# Designing a minibinder against an AMP-binding protein

How can a small protein cover a greasy helical surface and also satisfy the hydrogen bonds of a neighbouring strand edge? That is the problem at this site on an AMP-binding protein from Amycolatopsis sp. FDAARGOS 1241.

The target, possibly one domain of the protein: MTTLNTVPELFESIVARCGATPAVVDARSTLEYGDLNTTVNRLARRLIAEGVGPDSIVAVAVPKSNDLIVTMLAVLKAGGAYLPLDPAYPAERLSFMLSETRPALLVRTSTVDIFQMSLARVWRAAQPAG

The 75-residue starting binder: MPEFDPRDEEDREEFEEVAEEAGVDPRSLSGPDALLVLFLKVAAKFPEKGKPVRLYFDDGDVYIYNDDYSLVLLR

Predicted complex (target, then binder):
């Protein structure tokens, strides 16, 4: 039997089987599947509190890392759709892409770096630090 | 962590086999959304394939890995 699950459903089925095994590893941390799911659920609740739901587009400009996986799964669990953006693109390119797509939120880290989208706020949020 | 040559022919063949089993065209994989889907589809085939699968990030390179072997480099 081959049944296609949604990404969150597929992920949770893996967590149920392999919760205590490593899932994602980067230079800063290793998260087991269970810990990954806990972290994802926490961010998903924050995204919902920010108004993410069906029909929401959330721009995700997070480097390749555990945070990227956390953020993408959290957006999906919140019911939204993510728009992946390469954070290495020049700030002007990112700002243009954001002005064209007008996502509801921009996430630059999985912890708290969530920016409500407006044209002026999107420009400032996309600028590189320094 | 594993010491891989991402251009190793055996590793490439395994990547393509896993992607095909998961219903993913390996030549169309790019960006973070393809990575997430492939990772989870590979991980969902365990325990059928033996050991749990992990996603490993190293300085811009991305690997899908288990302890027996299997290396997939995505950029």
């Amino acid at each position: 039997m081959t049944t296609l699950n949604t990404v969150p459903e597929l992920f949770e089925s893996i967590v149920a089987r392999c919760g205590a095994t490593p899932a994602v590893v980067d230079a800063r941390s290793t998260l087991e599947y269970g810990d990954l799911n806990t972290t994802v659920n926490r961010l998903a609740r924050r995204l919902i509190a920010e108004g993410v739901g069906p029909d929401s587009i959330v721009a995700v400009a997070v480097p390749k890392s555990n945070d990227l996986i956390v953020t993408m799964l959290a957006v999906l669990k919140a019911g939204g759709a993510y728009l992946p953006l390469d954070p290495a693109y020049p700030a002007e390119r990112l700002s243009f892409m954001l002005s064209e797509t007008r996502p509801a939120l921009l996430v630059r880290t999985s912890t708290v770096d969530i920016f409500q989208m407006s044209l002026a706020r999107v420009w400032r949020a996309a600028q590189p630090a320094g | 962590m594993p010491e891989f040559d991402p251009r190793d022919e055996e590793d490439r063949e395994e990547f393509e086999e896993v992607a095909e089993e998961a219903g993913v065209d390996p030549r169309s994989l790019s960006g973070p959304d393809a990575l997430l889907v492939l990772f989870l589809k590979v991980a969902a085939k365990f325990p059928e394939k033996g050991k749990p699968v992990r996603l490993y990030f190293d300085d811009g390179d991305v690997y899908i890995y288990n302890d027996d072997y299997s290396l997939v480099l995505l950029r």

The binder lays its second helix against the target's helices and pairs its first strand with the target's Ala23 and Val25. All structures and outcomes here come from computational prediction, not measurement. Each step alters the running best, and its changes carry forward only if it ranks higher.

## Phe39 to Trp, Pro47 to Ala, Arg54 to Ala

What do a larger ring and two alanines bring? The design ranks higher and becomes the running best. On the second helix, Phe39 meets target Val24 and Tyr33, while Trp also reaches Ala23 and Ile69, plausibly burying more nonpolar surface. Ala47 stays peripheral, and Ala54 keeps the arginine's contacts with target Pro22 and Ala23.

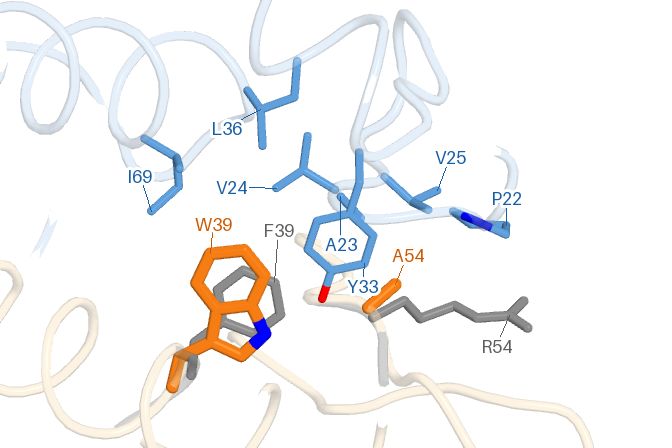
Phe39 to Trp and Arg54 to Ala (old gray, new orange), near target Pro22, Val24 and Tyr33 (blue). Each close-up shows one of several predicted models, with close polar atoms joined by dashes; the text counts only contacts that most of the models share.

## Pro32 to Leu, Ala34 to Gln, Val62 to Ile

How do three larger side chains fare? They rank higher and are kept. On the second strand, Ile62 rests against target Lys64, which valine only grazes. Leu32 retains target Leu68 and Met72 but loses Pro84, and Gln34 has no stable partner. The extra packing may help, though no change is isolated.

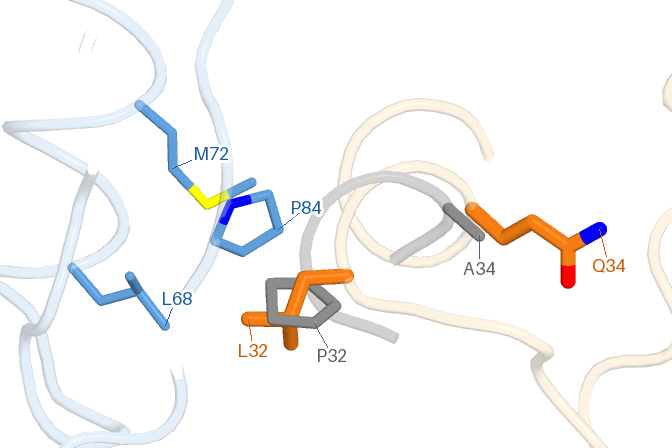
Pro32 to Leu and Ala34 to Gln, with target Leu68, Met72 and Pro84.

## Leu36 to Arg, Ala43 to Val, Lys51 to Trp

What if the second helix gains a charge? This step ranks far lower, and no reliable binding pose emerges. Leu36 normally sits among target Val7, Met72 and Leu73, where burying arginine would probably be costly. The other two changes may share the blame.

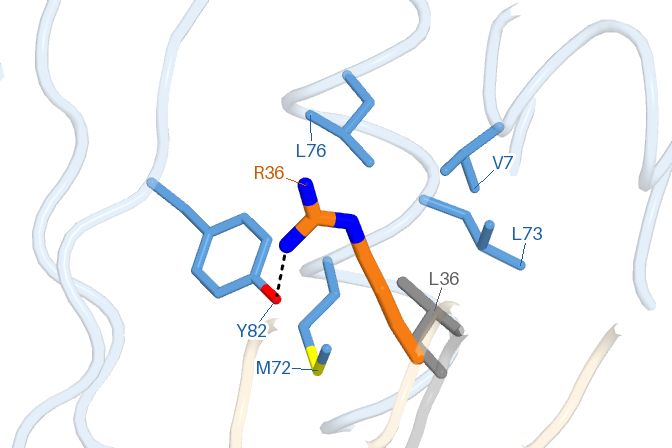
Leu36 to Arg, with target Val7, Met72 and Leu73.

## Asp33 to His, Tyr69 to Gly

Does it matter if the helix gains a ring and a loop loses one? The ranking hardly moves. His33 adds a hydrogen bond to the existing packing against target Tyr82, without evident net benefit. Binder position 69 has no lasting contact either way.

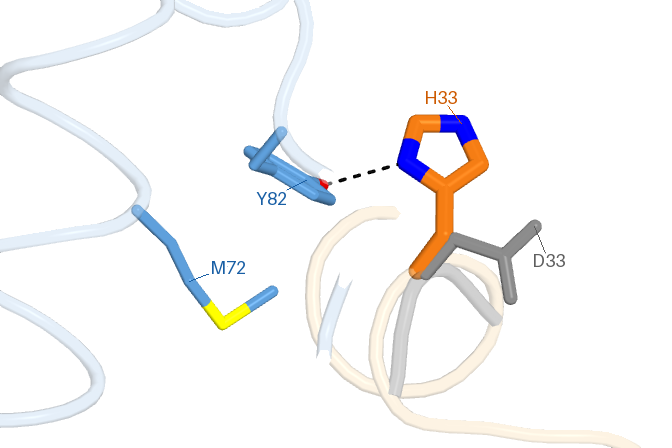
Asp33 to His, with target Met72 and Tyr82.

## Leu40 to Trp, Ile62 to Thr

What comes of a bulkier helix and a more polar strand? The result is about level. Trp40 keeps target Phe11 and trades Ile14 for Val7, Leu10, Ile69 and Leu73. Losses may offset this: binder Leu32 and Asp33 shed their contacts, and Thr62 only brushes target Lys64.

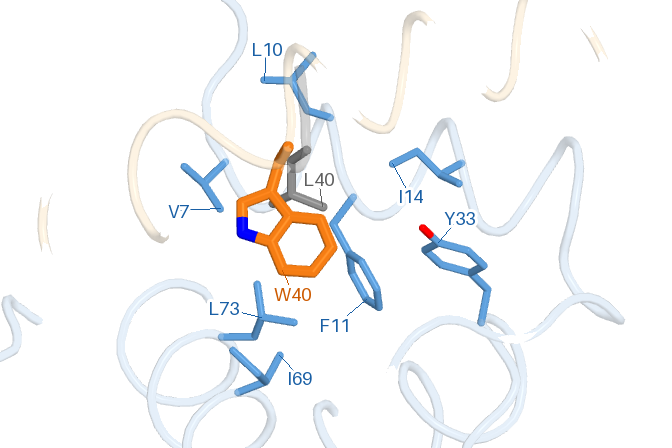
Leu40 to Trp, with target Val7, Leu10 and Phe11.

## Ala43 to Phe, Phe57 to Leu

Suppose the helix gains a phenyl ring and the first strand loses one? The design ranks lower. Phe43 now packs against target Tyr33. Leu57 keeps the backbone bond to target Val25 but loses Asp26. Either crowding at 43 or thinner coverage at 57 could be responsible.

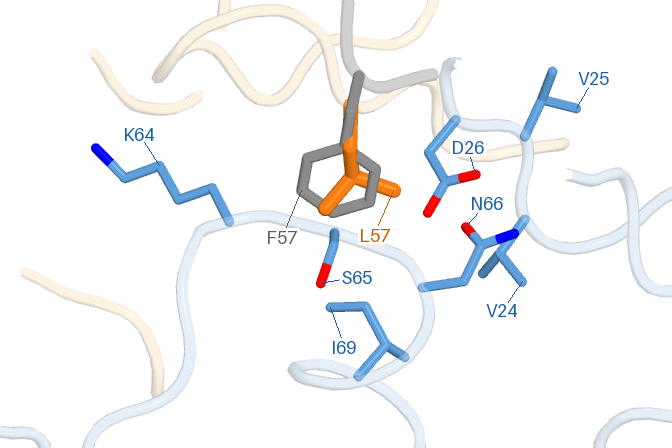
Phe57 to Leu, with target Val25, Asp26 and Lys64.

## Arg7 to Lys, Phe46 to Leu, Tyr69 to Gly

How about two loop changes and a smaller helix residue? Together they rank lower. None of these positions holds the target steadily before or after, so the contacts leave this result unexplained.

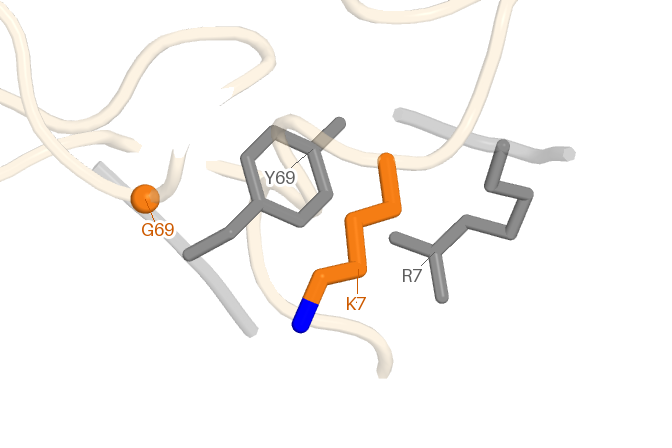
Arg7 to Lys and Tyr69 to Gly, with the old binder overlaid on the new pose.

## Trp39 to Phe, Lys41 to Ile, Ala44 to Val

What follows from a smaller ring and two branched residues in the helix? The variant ranks lower. Phe39 keeps only target Tyr33, giving up tryptophan's hydrogen bond to it and the packing with Ala23, Val24 and Ile69. Positions 41 and 44 keep their contacts, though beta-branched side chains may also strain the helix.

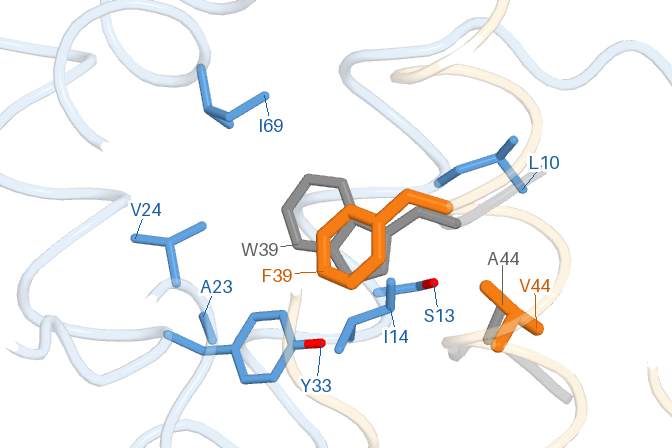
Trp39 to Phe and Ala44 to Val, with target Ile14, Val24 and Tyr33.

## Leu55 to Ile, Tyr56 to Leu

Are hydrophobic residues interchangeable on the first strand? This pair ranks lower. Position 55 still bonds to target Ala23 and Val25, and 56 still covers Val25. Binder Leu32 loses target Met72, however, and binder Asp33 loses target Tyr82, suggesting a subtle shift in seating.

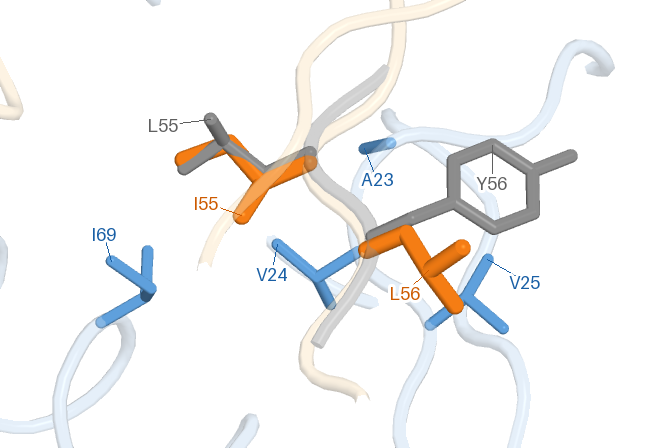
Leu55 to Ile and Tyr56 to Leu, with target Ala23, Val25 and Ile69.

## Glu3 to Arg, Pro52 to Ser

What happens when one loop reverses a charge and another loses proline? The design ranks higher, and both changes stay. Pro52 touches target Ile14, Cys18, Thr21 and Tyr33, whereas serine keeps only Thr21, and Arg3 has no regular partner. Contacts do not explain the gain, although a freer loop might.

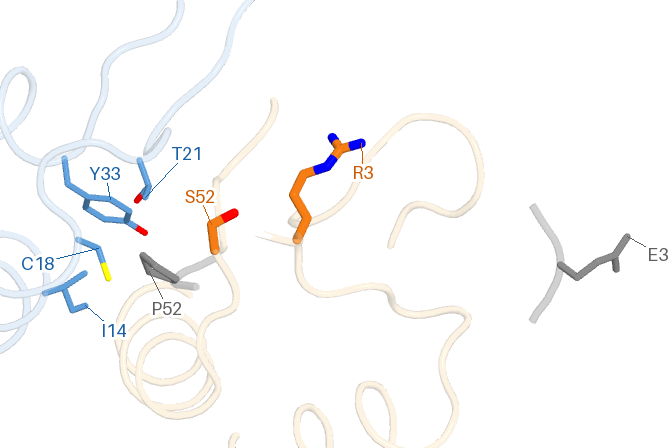
Pro52 to Ser and Glu3 to Arg, with target Ile14, Cys18 and Thr21.

## Val53 to Met, Tyr56 to Trp, Phe57 to Asn

How does the strand region take added bulk and an amide? It ranks lower. Met53 and Trp56 preserve their predecessors' contacts. Asn57 bonds to the backbone of target Lys64 but gives up the ring's packing against Lys64, Ser65 and Ile69, probably a poor exchange.

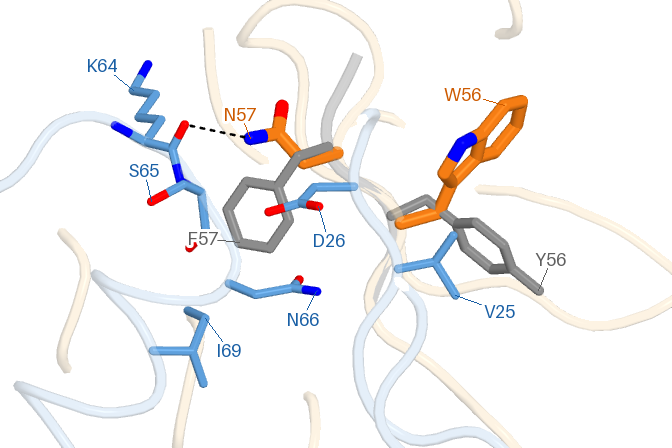
Phe57 to Asn and Tyr56 to Trp, with target Val25, Lys64 and Ile69.

## Leu40 to Phe, Lys41 to Arg, Gly60 to Ser

Where do three modest enlargements lead? They leave the ranking essentially unchanged. Phe40 adds target Val7 and Leu73 to leucine's Leu10, Phe11 and Ile14. Arg41 stays marginal, and Ser60 keeps the backbone bond to target Lys64. Leucine seems to fill this patch adequately.

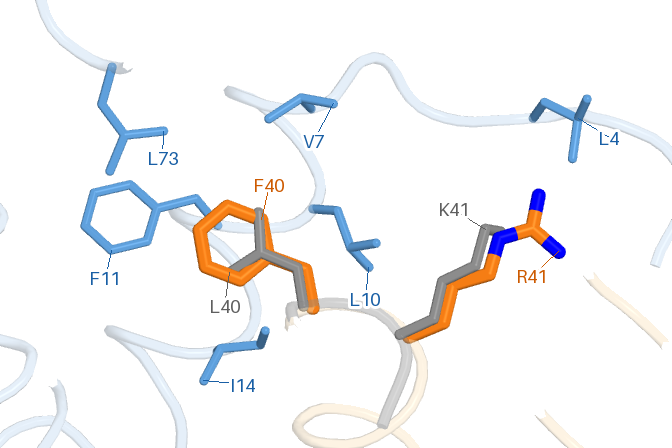
Leu40 to Phe and Lys41 to Arg, with target Leu10, Phe11 and Leu73.

## Ala54 to Pro, Phe57 to Ile, Tyr69 to Gly

What of a proline before the strand and an isoleucine within it? The step ranks about the same. Pro54 loses target Ala23, and Ile57 loses target Asp26 and Ile69 while keeping its backbone bond to Val25. A ring at 57 thus appears dispensable here, perhaps because isoleucine suits strands.

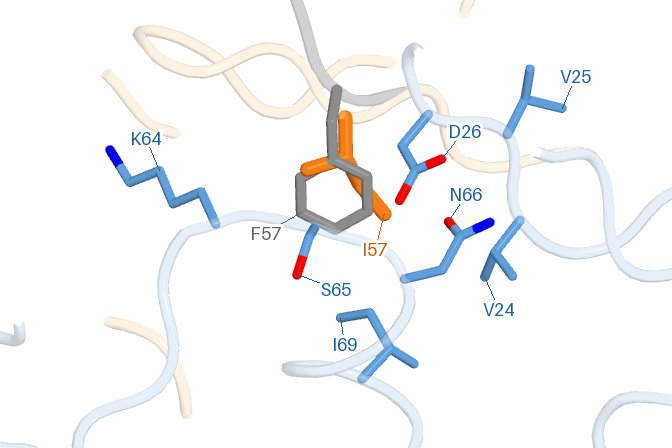
Phe57 to Ile, with target Val25, Asp26 and Ile69.

## Leu32 to Phe, Leu40 to Glu, Leu55 to Gly

What if three leucines are replaced at once? The design ranks far lower and cannot be placed with confidence. Glu40 would bring charge to target Leu10, Phe11 and Ile14, while Gly55 would uncover target Ile69 and loosen the strand. Both are plausible causes, and the role of Phe32 is unknown.

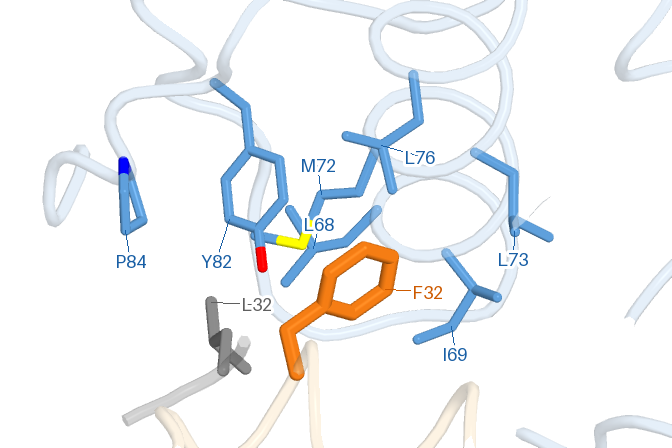
Leu32 to Phe, with target Leu68, Met72 and Pro84.

## Asp33 to Pro, Ala43 to Val, Leu74 to Arg

How do two helix changes combine with a third-strand arginine? They rank far lower. Yet Pro33 packs against target Tyr82, Val43 adds target Tyr33, and Arg74 gains a backbone bond to target Lys64. Only binder Leu32's contact with target Pro84 goes, so contacts explain little. Proline and valine may disturb the helix.

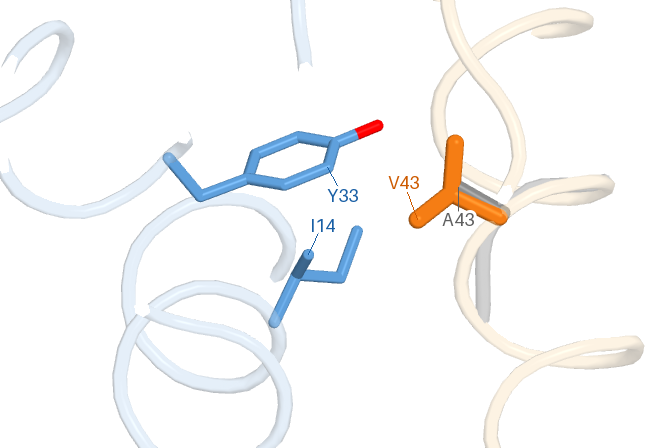
Ala43 to Val, with target Ile14 and Tyr33.

## Leu32 to Pro, Lys45 to Arg, Tyr69 to Gly

Does returning to proline at 32 make a difference? The step roughly ties with the running best. Pro32 keeps target Met72 and Pro84 but loses Leu68, and the other two positions make no firm contact. Either nonpolar residue seems acceptable.

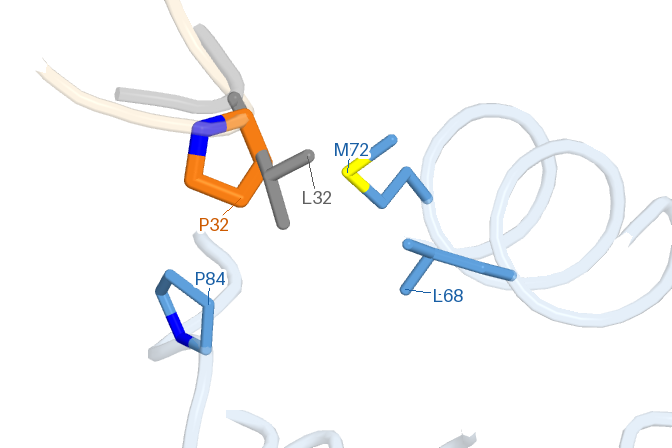
Leu32 to Pro, with target Leu68, Met72 and Pro84.

## Glu20 to Arg, Asp33 to His

What does replacing an acid in each helix do? This version ranks higher and is kept. Where aspartate only skims target Tyr82, His33 packs and hydrogen-bonds. Arg20 has no steady contact. Since histidine brings no gain alongside Tyr69 to Gly, the benefit may depend on context or come from Arg20.

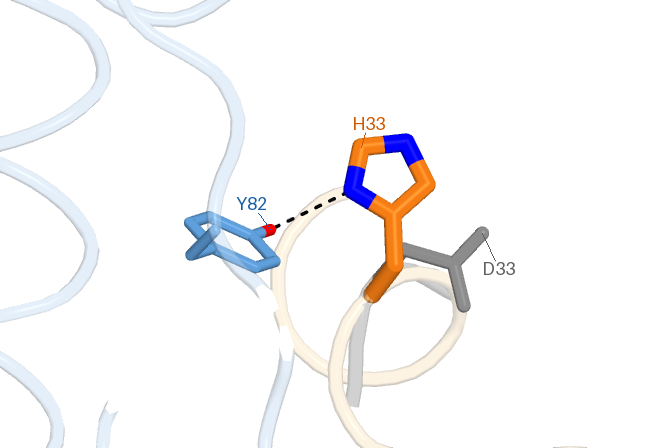
Asp33 to His, with target Tyr82.

## Ala47 to Asn, Arg75 to Lys

And an amide late in the helix, with lysine at the chain's end? The pair ranks lower. Position 47 moves from target Arg17 to Cys18, Lys75 loses the backbone bond to target Lys64, and binder Ala43 leaves target Ile14. Any of these could contribute.

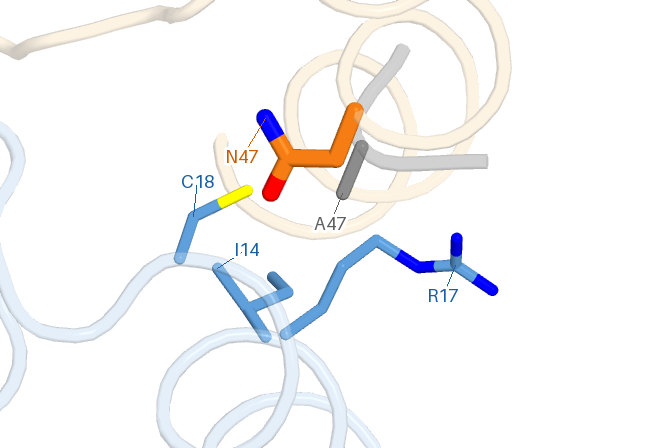
Ala47 to Asn, with target Ile14, Arg17 and Cys18.

## Val53 to Phe, Leu55 to Tyr

How do two aromatics fare where the first strand begins? They rank far lower. Both keep their backbone bonds, and Tyr55 still meets target Ile69, but binder Gly60 and Arg75 lose their bonds to target Lys64. The added bulk may displace the sheet.

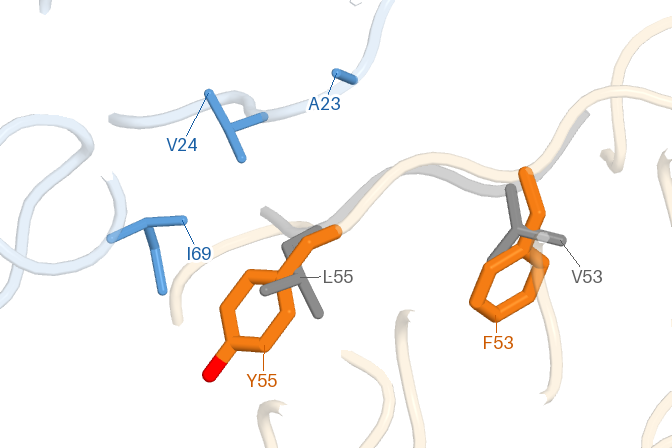
Leu55 to Tyr and Val53 to Phe, with target Ala23, Val24 and Ile69.

## What the target wants

The overall best emerges from Glu20 to Arg with Asp33 to His. It ranks far higher than the start, with a confidently predicted interface, and also carries Arg3, Leu32, Gln34, Trp39, Ala47, Ser52, Ala54 and Ile62.

Its sequence: MPRFDPRDEEDREEFEEVAREAGVDPRSLSGLHQLLVLWLKVAAKFAEKGKSVALYFDDGDIYIYNDDYSLVLLR

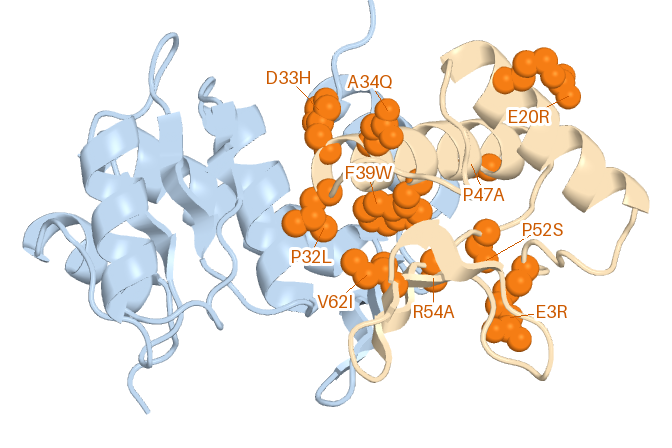
The final complex, with the target pale blue, the binder pale orange and changed side chains as orange spheres.

The predictions favor a binder helix with a nonpolar face: Leu or Pro at 32, Leu36 against target Met72 and Leu73, and leucine or an aromatic at 40 against target Phe11. Trp39 offers both broad packing and a hydrogen bond to target Tyr33, while His33 suits target Tyr82.

They also favor a strand paired with target Ala23 and Val25, carrying Leu55, Tyr56 and a hydrophobic residue at 57, where Phe or Ile serves. Binder Gly60, Ile62 and Arg75 complete the interface around target Lys64.

Because changes come in groups, the warnings are inferences. The predictions argue against charge at binder positions 36 and 40, larger replacements for the alanines at 43, 44 and 47, proline at 33, and glycine or a bulky ring at 55.